Client: Which surface of the target, the ribonuclease VapC from Haloarculaceae, does this 90-residue minibinder cover?
Target: MILDACFLIDLLEGDDAAVAKLDEISDDLLVVPTLVYTEVAVGIDPETAAGKRFEEIMDGIPLAPYDGEATRHAVDVQRDLQSRGERIGAVDAMIAGIALARGEPIVTRNAGEFARTPVRVSPY
Starting binder: ASSDPEEIFAAIFEEFPDDFFDYLFFLYLALNGDDDDDDDDDDDDDDDDELREAFRNSDDYQDEYDDFQEDFRDSFQDFFPALRRLSREG

The two are predicted to dock like this:
Amino acid sequence: MILDACFLIDLLEGDDAAVAKLDEISDDLLVVPTLVYTEVAVGIDPETAAGKRFEEIMDGIPLAPYDGEATRHAVDVQRDLQSRGERIGAVDAMIAGIALARGEPIVTRNAGEFARTPVRVSPY
Amino acid sequence: ASSDPEEIFAAIFEEFPDDFFDYLFFLYLALNGDDDDDDDDDDDDDDDDELREAFRNSDDYQDEYDDFQEDFRDSFQDFFPALRRLSREG
Repeated sequence: MILDACFLIDLLEGDDAAVAKLDEISDDLLVVPTLVYTEVAVGIDPETAAGKRFEEIMDGIPLAPYDGEATRHAVDVQRDLQSRGERIGAVDAMIAGIALARGEPIVTRNAGEFARTPVRVSPY
Repeated sequence: ASSDPEEIFAAIFEEFPDDFFDYLFFLYLALNGDDDDDDDDDDDDDDDDELREAFRNSDDYQDEYDDFQEDFRDSFQDFFPALRRLSREG
């Protein structure tokens, strides 16, 4: 299960849907893309309570790299979408590439962002 | 803690400069590479390095980089209120 930035932020805020989703998938292998980790981490002061909670959450979750295989998948997704005038955001294409390289669904509030991609989505 | 999307994007880009460049480069090739230029006639190893260098110095690279940065800013704006709120808890 690939966790996106909105899921991590919703967890940190104690959002009921995100907390319930985490409980549902707690027995699955959870991973966070490195670019998602960076996106959230640079926006949070690590010396705050929220910053400490974020690091506690991440301590048990491995990072998924954006590597050459993920890059090839991200390009394939965006090329196909652009040929149909349906290009998505570059960050979403890169996350989709990671998910496709691993063969795993993305946990997201924004299922519509990936709807035209071959990526599986696990919404909450 | 920075809440400026431009600074956050710069931090992300600095962490993964080669992977971001490769995404932009391979996407650029995919959008222009089904052209008649580079169609299996060559040993491609040297050509790839030359194409990378040419792209890195091109206006097309700058355009793709600017588009990526704008896409990131738009995506980050959805999270900005939550990140500001979380950054103030301390």

Consultant: A mostly helical one. The binder's second helix lies against target Ala74, Gln78 and Met94, its fourth runs from target Arg87 past Glu39 to Leu12 and Glu13, and its first meets target Val42. None of these binders has been made or tested, so structures and outcomes alike are computed. Each trial mutates the best design so far and is compared with it.

Client: If we introduce I8K and L86F, should we expect the binder to improve?

Consultant: No, expect a decline. Binder Ile8 rests on target Val42, and binder Leu86 sits among target Leu12, Glu13 and Ala50. The variant has no reliable pose. A charge at a greasy contact or a ring in leucine's space could be responsible, but the trial cannot separate them.

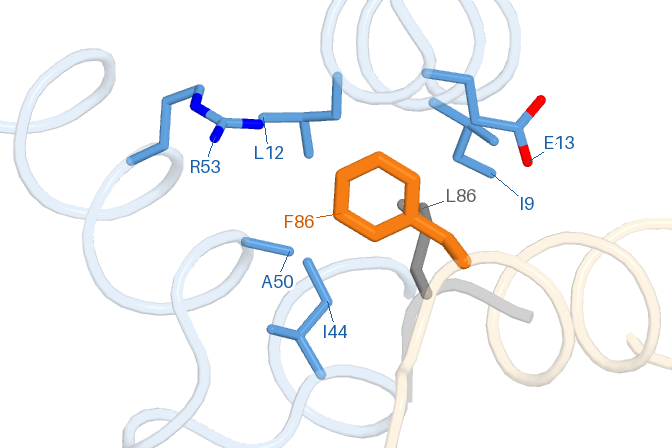
L86F near target Leu12, Glu13 and Ala50, with the old side chain gray, the new one orange and target residues blue. Throughout, dashed lines are the polar contacts of just the one model drawn; only those that persist from model to model count as bonds in the text.

Client: Does the D19Y variant outperform the best design so far?

Consultant: No, they are predicted to perform alike. Binder Asp19, in the second helix, lies against target Tyr66. The variant's placement is uncertain, so no new contact can be trusted, and Asp19 stays.

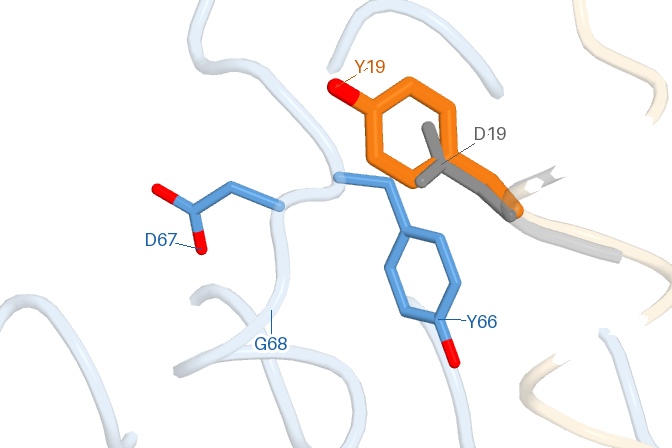
D19Y beside target Tyr66, Asp67 and Gly68.

Client: What do F76A and L86Y do to affinity?

Consultant: They lower it, by prediction, and leave the pose unsettled. Binder Phe76 only grazes target Glu39, though it might support the binder's own fold. Both variants with a ring replacing binder Leu86 decline, suggesting limited room by target Leu12, but each carries another mutation.

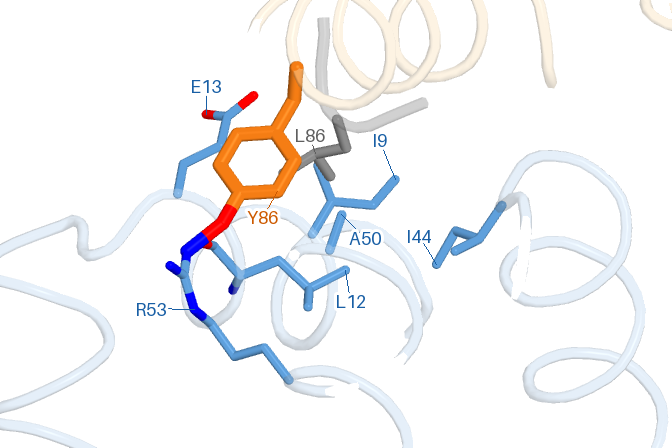
L86Y among target Leu12, Glu13 and Ala50.

Client: What verdict would you give F16Y?

Consultant: Neutral; predicted binding is flat. Binder Phe16, in a loop, leans on target Thr34. Tyrosine keeps that contact and adds a hydrogen bond to it, perhaps only replacing one with water. We keep Phe16.

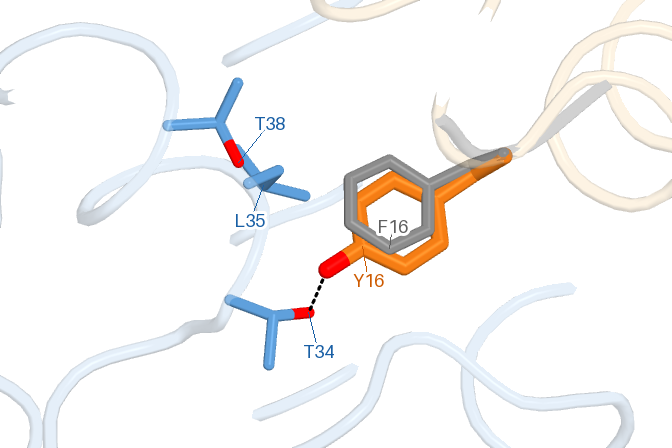
F16Y next to target Thr34, Leu35 and Thr38.

Client: Should we expect an improvement from S87F?

Consultant: No, expect a decline. Binder Ser87, late in the fourth helix, hydrogen-bonds to the backbone of target Gly43. Phenylalanine cannot make that bond and is far bulkier, which may explain why no dependable pose emerges.

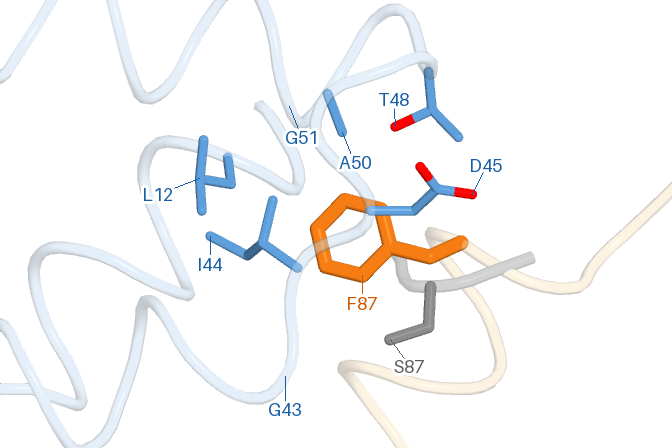
S87F near target Gly43, Ile44 and Asp45.

Client: Does F72H outperform the best design so far?

Consultant: No, it is predicted to underperform. Binder Phe72, in the fourth helix, packs against target Glu39 and Val91. With histidine the pose becomes doubtful; a smaller, more polar ring probably covers that patch less well.

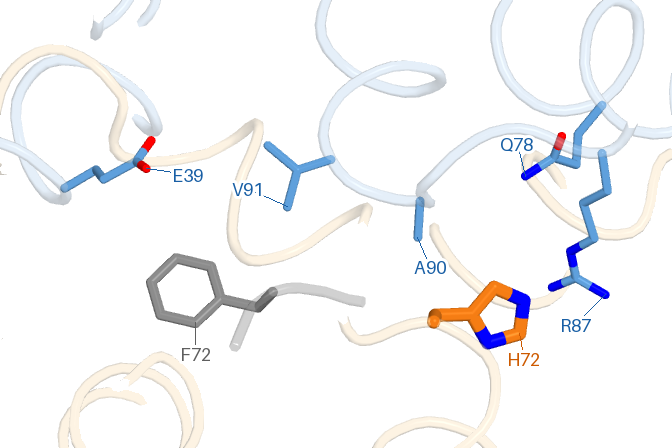
F72H near target Glu39 and Val91, with the variant laid onto the earlier design's pose.

Client: What do Y23W and L27V do to affinity?

Consultant: Predicted affinity falls. Binder Tyr23 nestles against target Ala74, Ala93 and Met94 and hydrogen-bonds to Gln78, which binder Leu27 also touches. The variant finds no convincing position. Tryptophan may be too large, or valine too short and poorly suited to a helix.

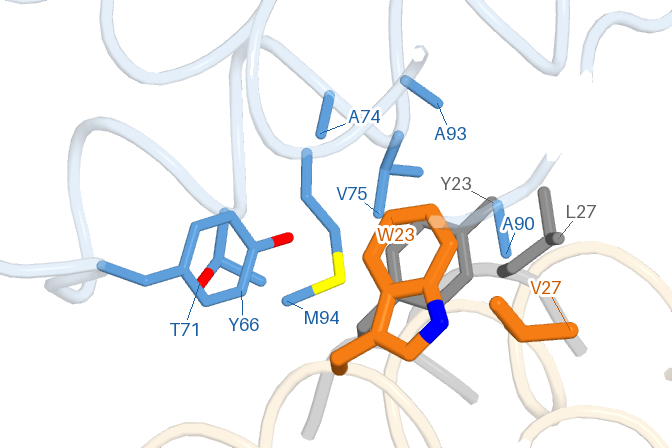
Y23W and L27V near target Ala74, Val75, Ala93 and Met94.

Client: What is your verdict on G90Q?

Consultant: Neutral; computed binding is unchanged. The binder's terminal Gly90 just brushes target Thr48 and Ala49, and glutamine makes no lasting contact. Glycine stays.

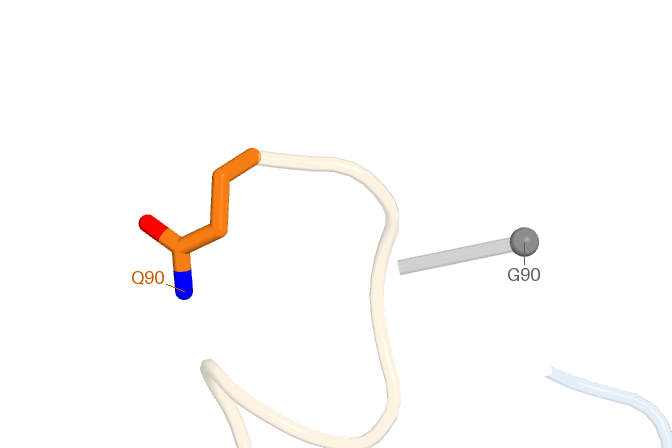
G90Q, with the old binder laid onto the new pose and no target residue close enough to draw.

Client: If we introduce Y23D, should the binder improve?

Consultant: No, expect a decline, with no trustworthy pose. Aspartate removes the ring that covers target Ala74, Ala93 and Met94 and offers that nonpolar patch a charge. With no accompanying mutation, this shows that binder position 23 matters in the predictions.

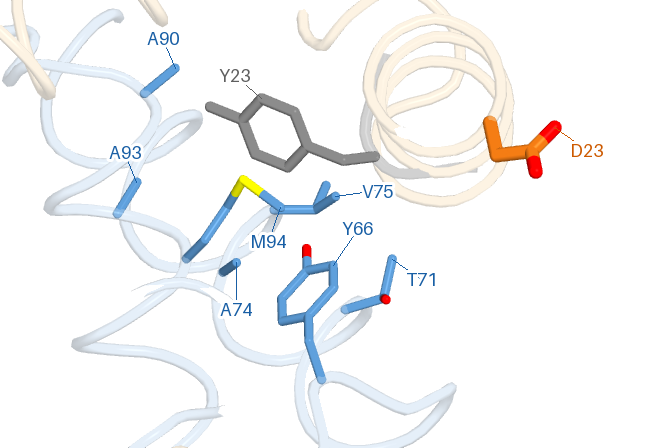
Y23D near target Ala74, Ala93 and Met94, with the variant laid onto the earlier design's pose.

Client: Does D71V beat the best design so far?

Consultant: No, it underperforms in the prediction, and its placement is unclear. Binder Asp71, in the fourth helix, hardly reaches target Gly89 and Ala90, so those contacts do not explain the loss.

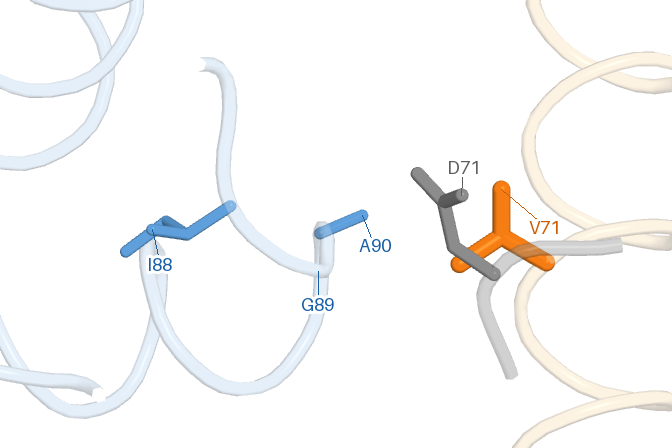
D71V beside target Ile88, Gly89 and Ala90.

Client: What does D34L do to affinity?

Consultant: It raises predicted affinity, and we carry it forward. Neither aspartate nor leucine at this binder loop position holds any contact with the target. Next door, binder Asp35 gains a salt bridge to target Arg79, while binder Phe72 loses its contact with target Val91. The benefit looks indirect, perhaps through a resettling of the acidic loop.

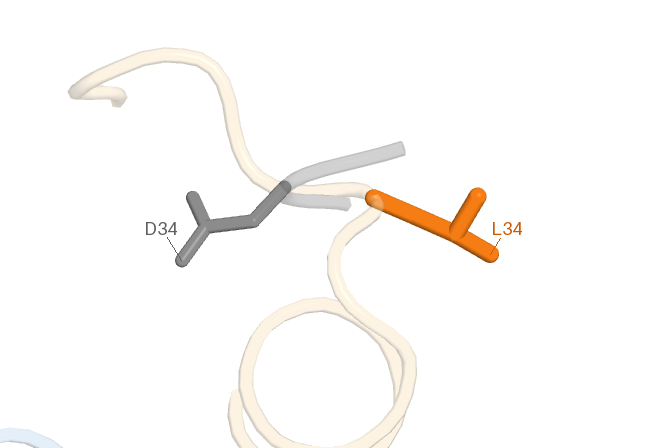
D34L, with the old binder laid onto the new pose and no target residue within drawing range.

Client: How would you judge L27F with L83I?

Consultant: Unfavourable; predicted binding goes down. Binder Leu27 rests on target Gln78, and binder Leu83 on target Ile9. Both replacements remain hydrophobic, yet the pose turns unreliable. Shape may matter at either site.

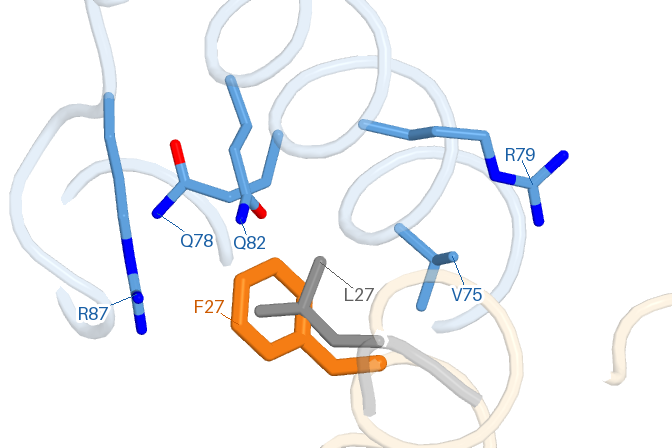
L27F near target Val75, Gln78 and Arg79.

Client: Should we expect I8A to help?

Consultant: No, expect no meaningful change. Alanine nearly gives up binder Ile8's contact with target Val42, while binder Phe16 picks up target Thr38 and binder Asp71 picks up target Gly89. Isoleucine seems dispensable here, though it stays.

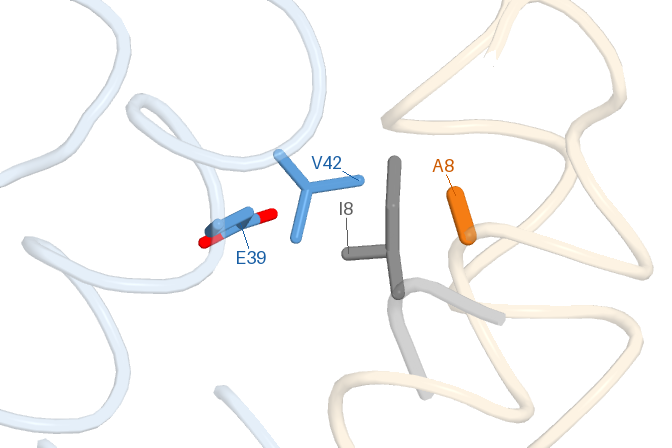
I8A beside target Glu39 and Val42.

Client: Does S75R outperform the best design so far?

Consultant: Yes, it is predicted to, and we keep it. Binder Ser75, in the fourth helix, has no persistent partner. Arginine reaches into an acidic cluster, forming salt bridges with target Asp4, Glu39 and Asp92 while lying against Val91. Its length and positive charge are the likely reason. Smaller shifts accompany it, including binder Phe68 leaving target Met94.

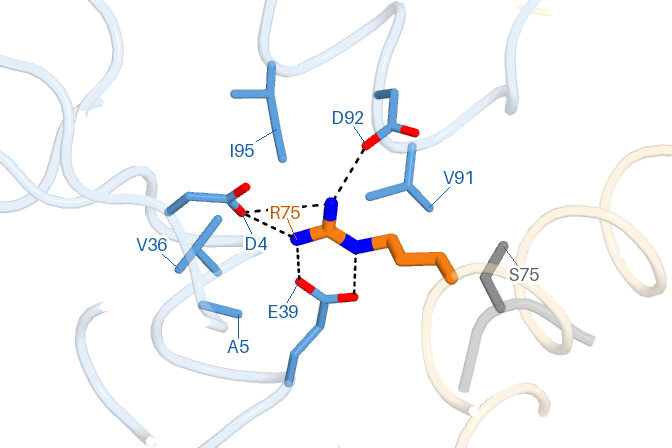
S75R among target Asp4, Glu39, Val91 and Asp92.

Client: What does I8F do to affinity?

Consultant: Nothing meaningful; predicted affinity holds steady. The ring keeps the contact with target Val42 and extends to Gly43. Since shrinking and enlarging it both change little, this binder position appears tolerant of nonpolar size. Ile8 remains.

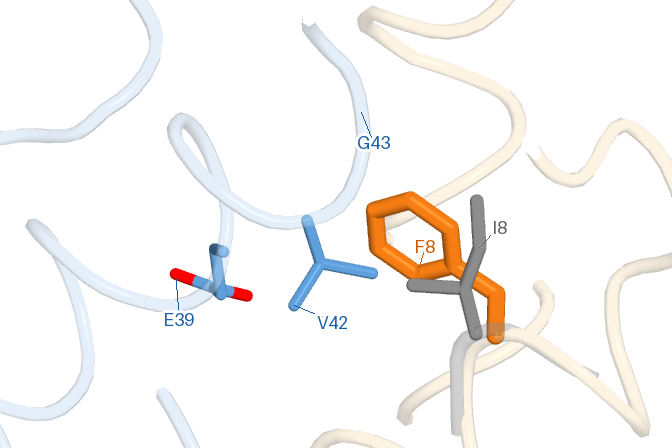
I8F near target Glu39, Val42 and Gly43.

Client: What verdict would you give Y23F with F79Y?

Consultant: Favourable; predicted binding goes up, and both are carried forward. Binder Phe23 gives up tyrosine's hydrogen bond to target Gln78 but still packs against it, Ala74, Ala90 and Ala93, trading Met94 for Val75. Binder Tyr79 keeps the old ring's contact with target Ile9, drops Ala5 and adds a hydrogen bond to Glu39. Plausibly one site needs only a ring and the other can use a hydroxyl, but neither mutation is tried alone.

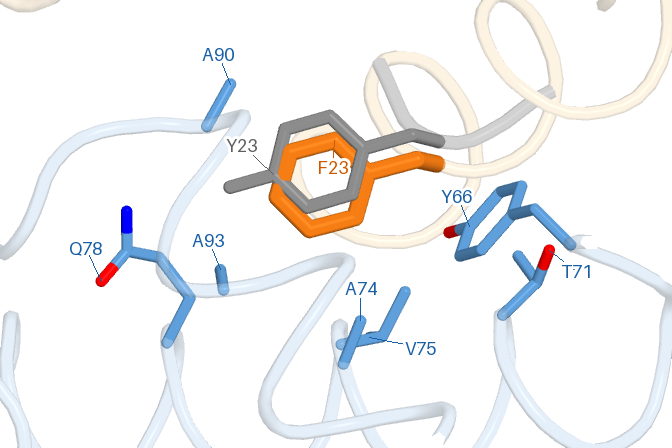
Y23F among target Ala74, Val75, Gln78, Ala90 and Ala93.

Client: If we introduce F16H and F68Y, should the binder improve?

Consultant: Yes, improvement is expected, and both stay. Binder His16 retains phenylalanine's packing on target Thr34 and Leu35, adding hydrogen bonds to the Thr34 backbone and to Thr38. Binder Tyr68 keeps the contact with target Ala90, extends to Arg87 and Gly89, and hydrogen-bonds to Gln78. Polar rings seem suited to these mixed surfaces, although F16Y adds a bond without benefit, and the credit here belongs to the pair.

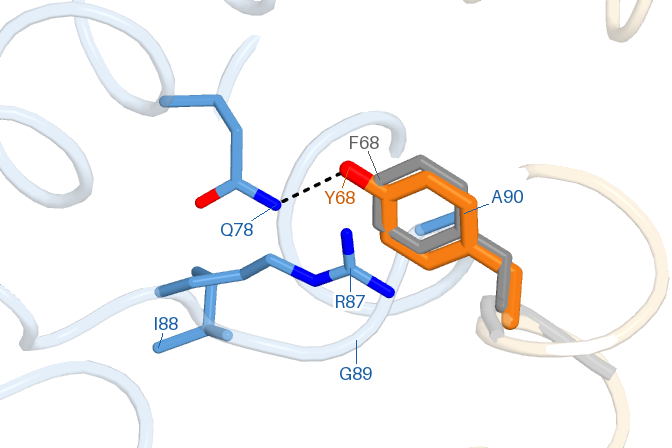
F68Y near target Gln78, Arg87, Gly89 and Ala90.

Client: Does D67E outperform the best design so far?

Consultant: No, they come out alike in the prediction. Binder Asp67, in the fourth helix, scarcely touches target Arg87; the longer glutamate forms a salt bridge with it. Competition from water may cancel the benefit. We keep Asp67.

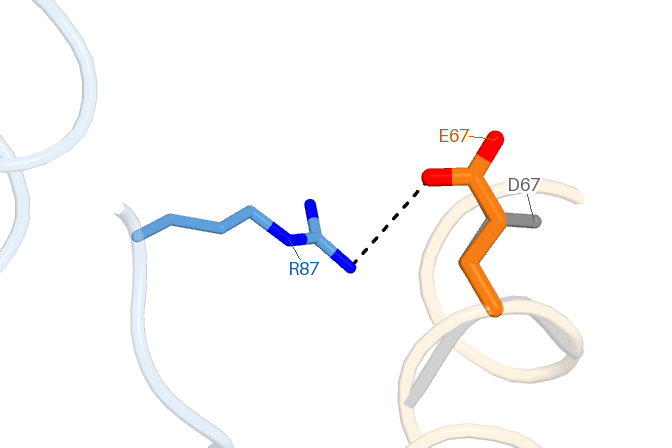
D67E beside target Arg87.

Client: What does D78Y do to affinity?

Consultant: Predicted affinity holds steady. Binder Asp78 has a backbone hydrogen bond with target Arg109, and both touches and hydrogen-bonds to Asn110. Tyrosine preserves those Asn110 interactions and packs on Arg109 instead, apparently an even trade. Asp78 stays.

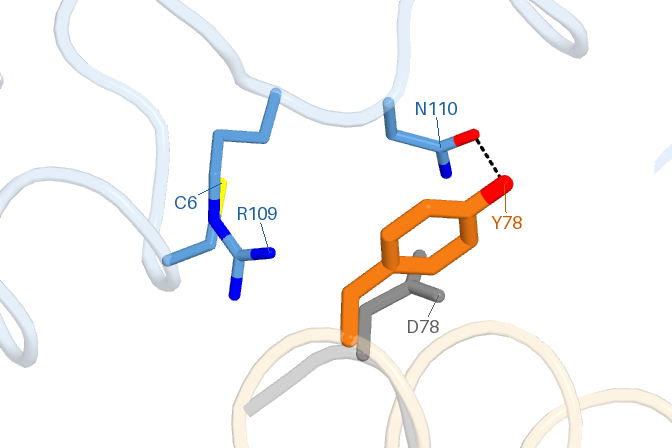
D78Y near target Cys6, Arg109 and Asn110.

Client: Which design is best overall?

Consultant: The one combining D34L, S75R, Y23F, F79Y, F16H and F68Y. It is predicted to bind far better than the start, with a confidently modelled interface.
Final binder: ASSDPEEIFAAIFEEHPDDFFDFLFFLYLALNGLDDDDDDDDDDDDDDDELREAFRNSDDYQDEYDDYQEDFRDRFQDYFPALRRLSREG

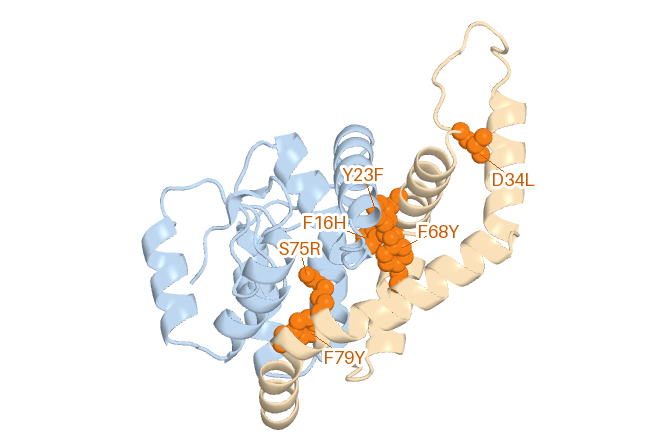
The final complex, with the target pale blue, the binder pale orange and side chains differing from the start as orange spheres.

Client: So what does this target want from a binder?

Consultant: The predictions favor arginine at binder position 75, reaching target Asp4, Glu39 and Asp92. They favor phenylalanine at binder position 23 over target Ala74 and Ala93, and at 72 against target Glu39 and Val91. Rings that also hydrogen-bond appear in the improving pairs: binder Tyr79 to target Glu39, binder Tyr68 to target Gln78, and binder His16 to target Thr34 and Thr38. Binder Leu34 seems to help indirectly, with neighbouring Asp35 meeting target Arg79.

They disfavor aspartate at binder position 23, valine at 71, histidine at 72 and phenylalanine at 87. Leucine is the safer choice at 27, 83 and 86, though that evidence comes only from paired mutations. Extra contacts at binder positions 8, 67 and 78 bring no meaningful predicted gain.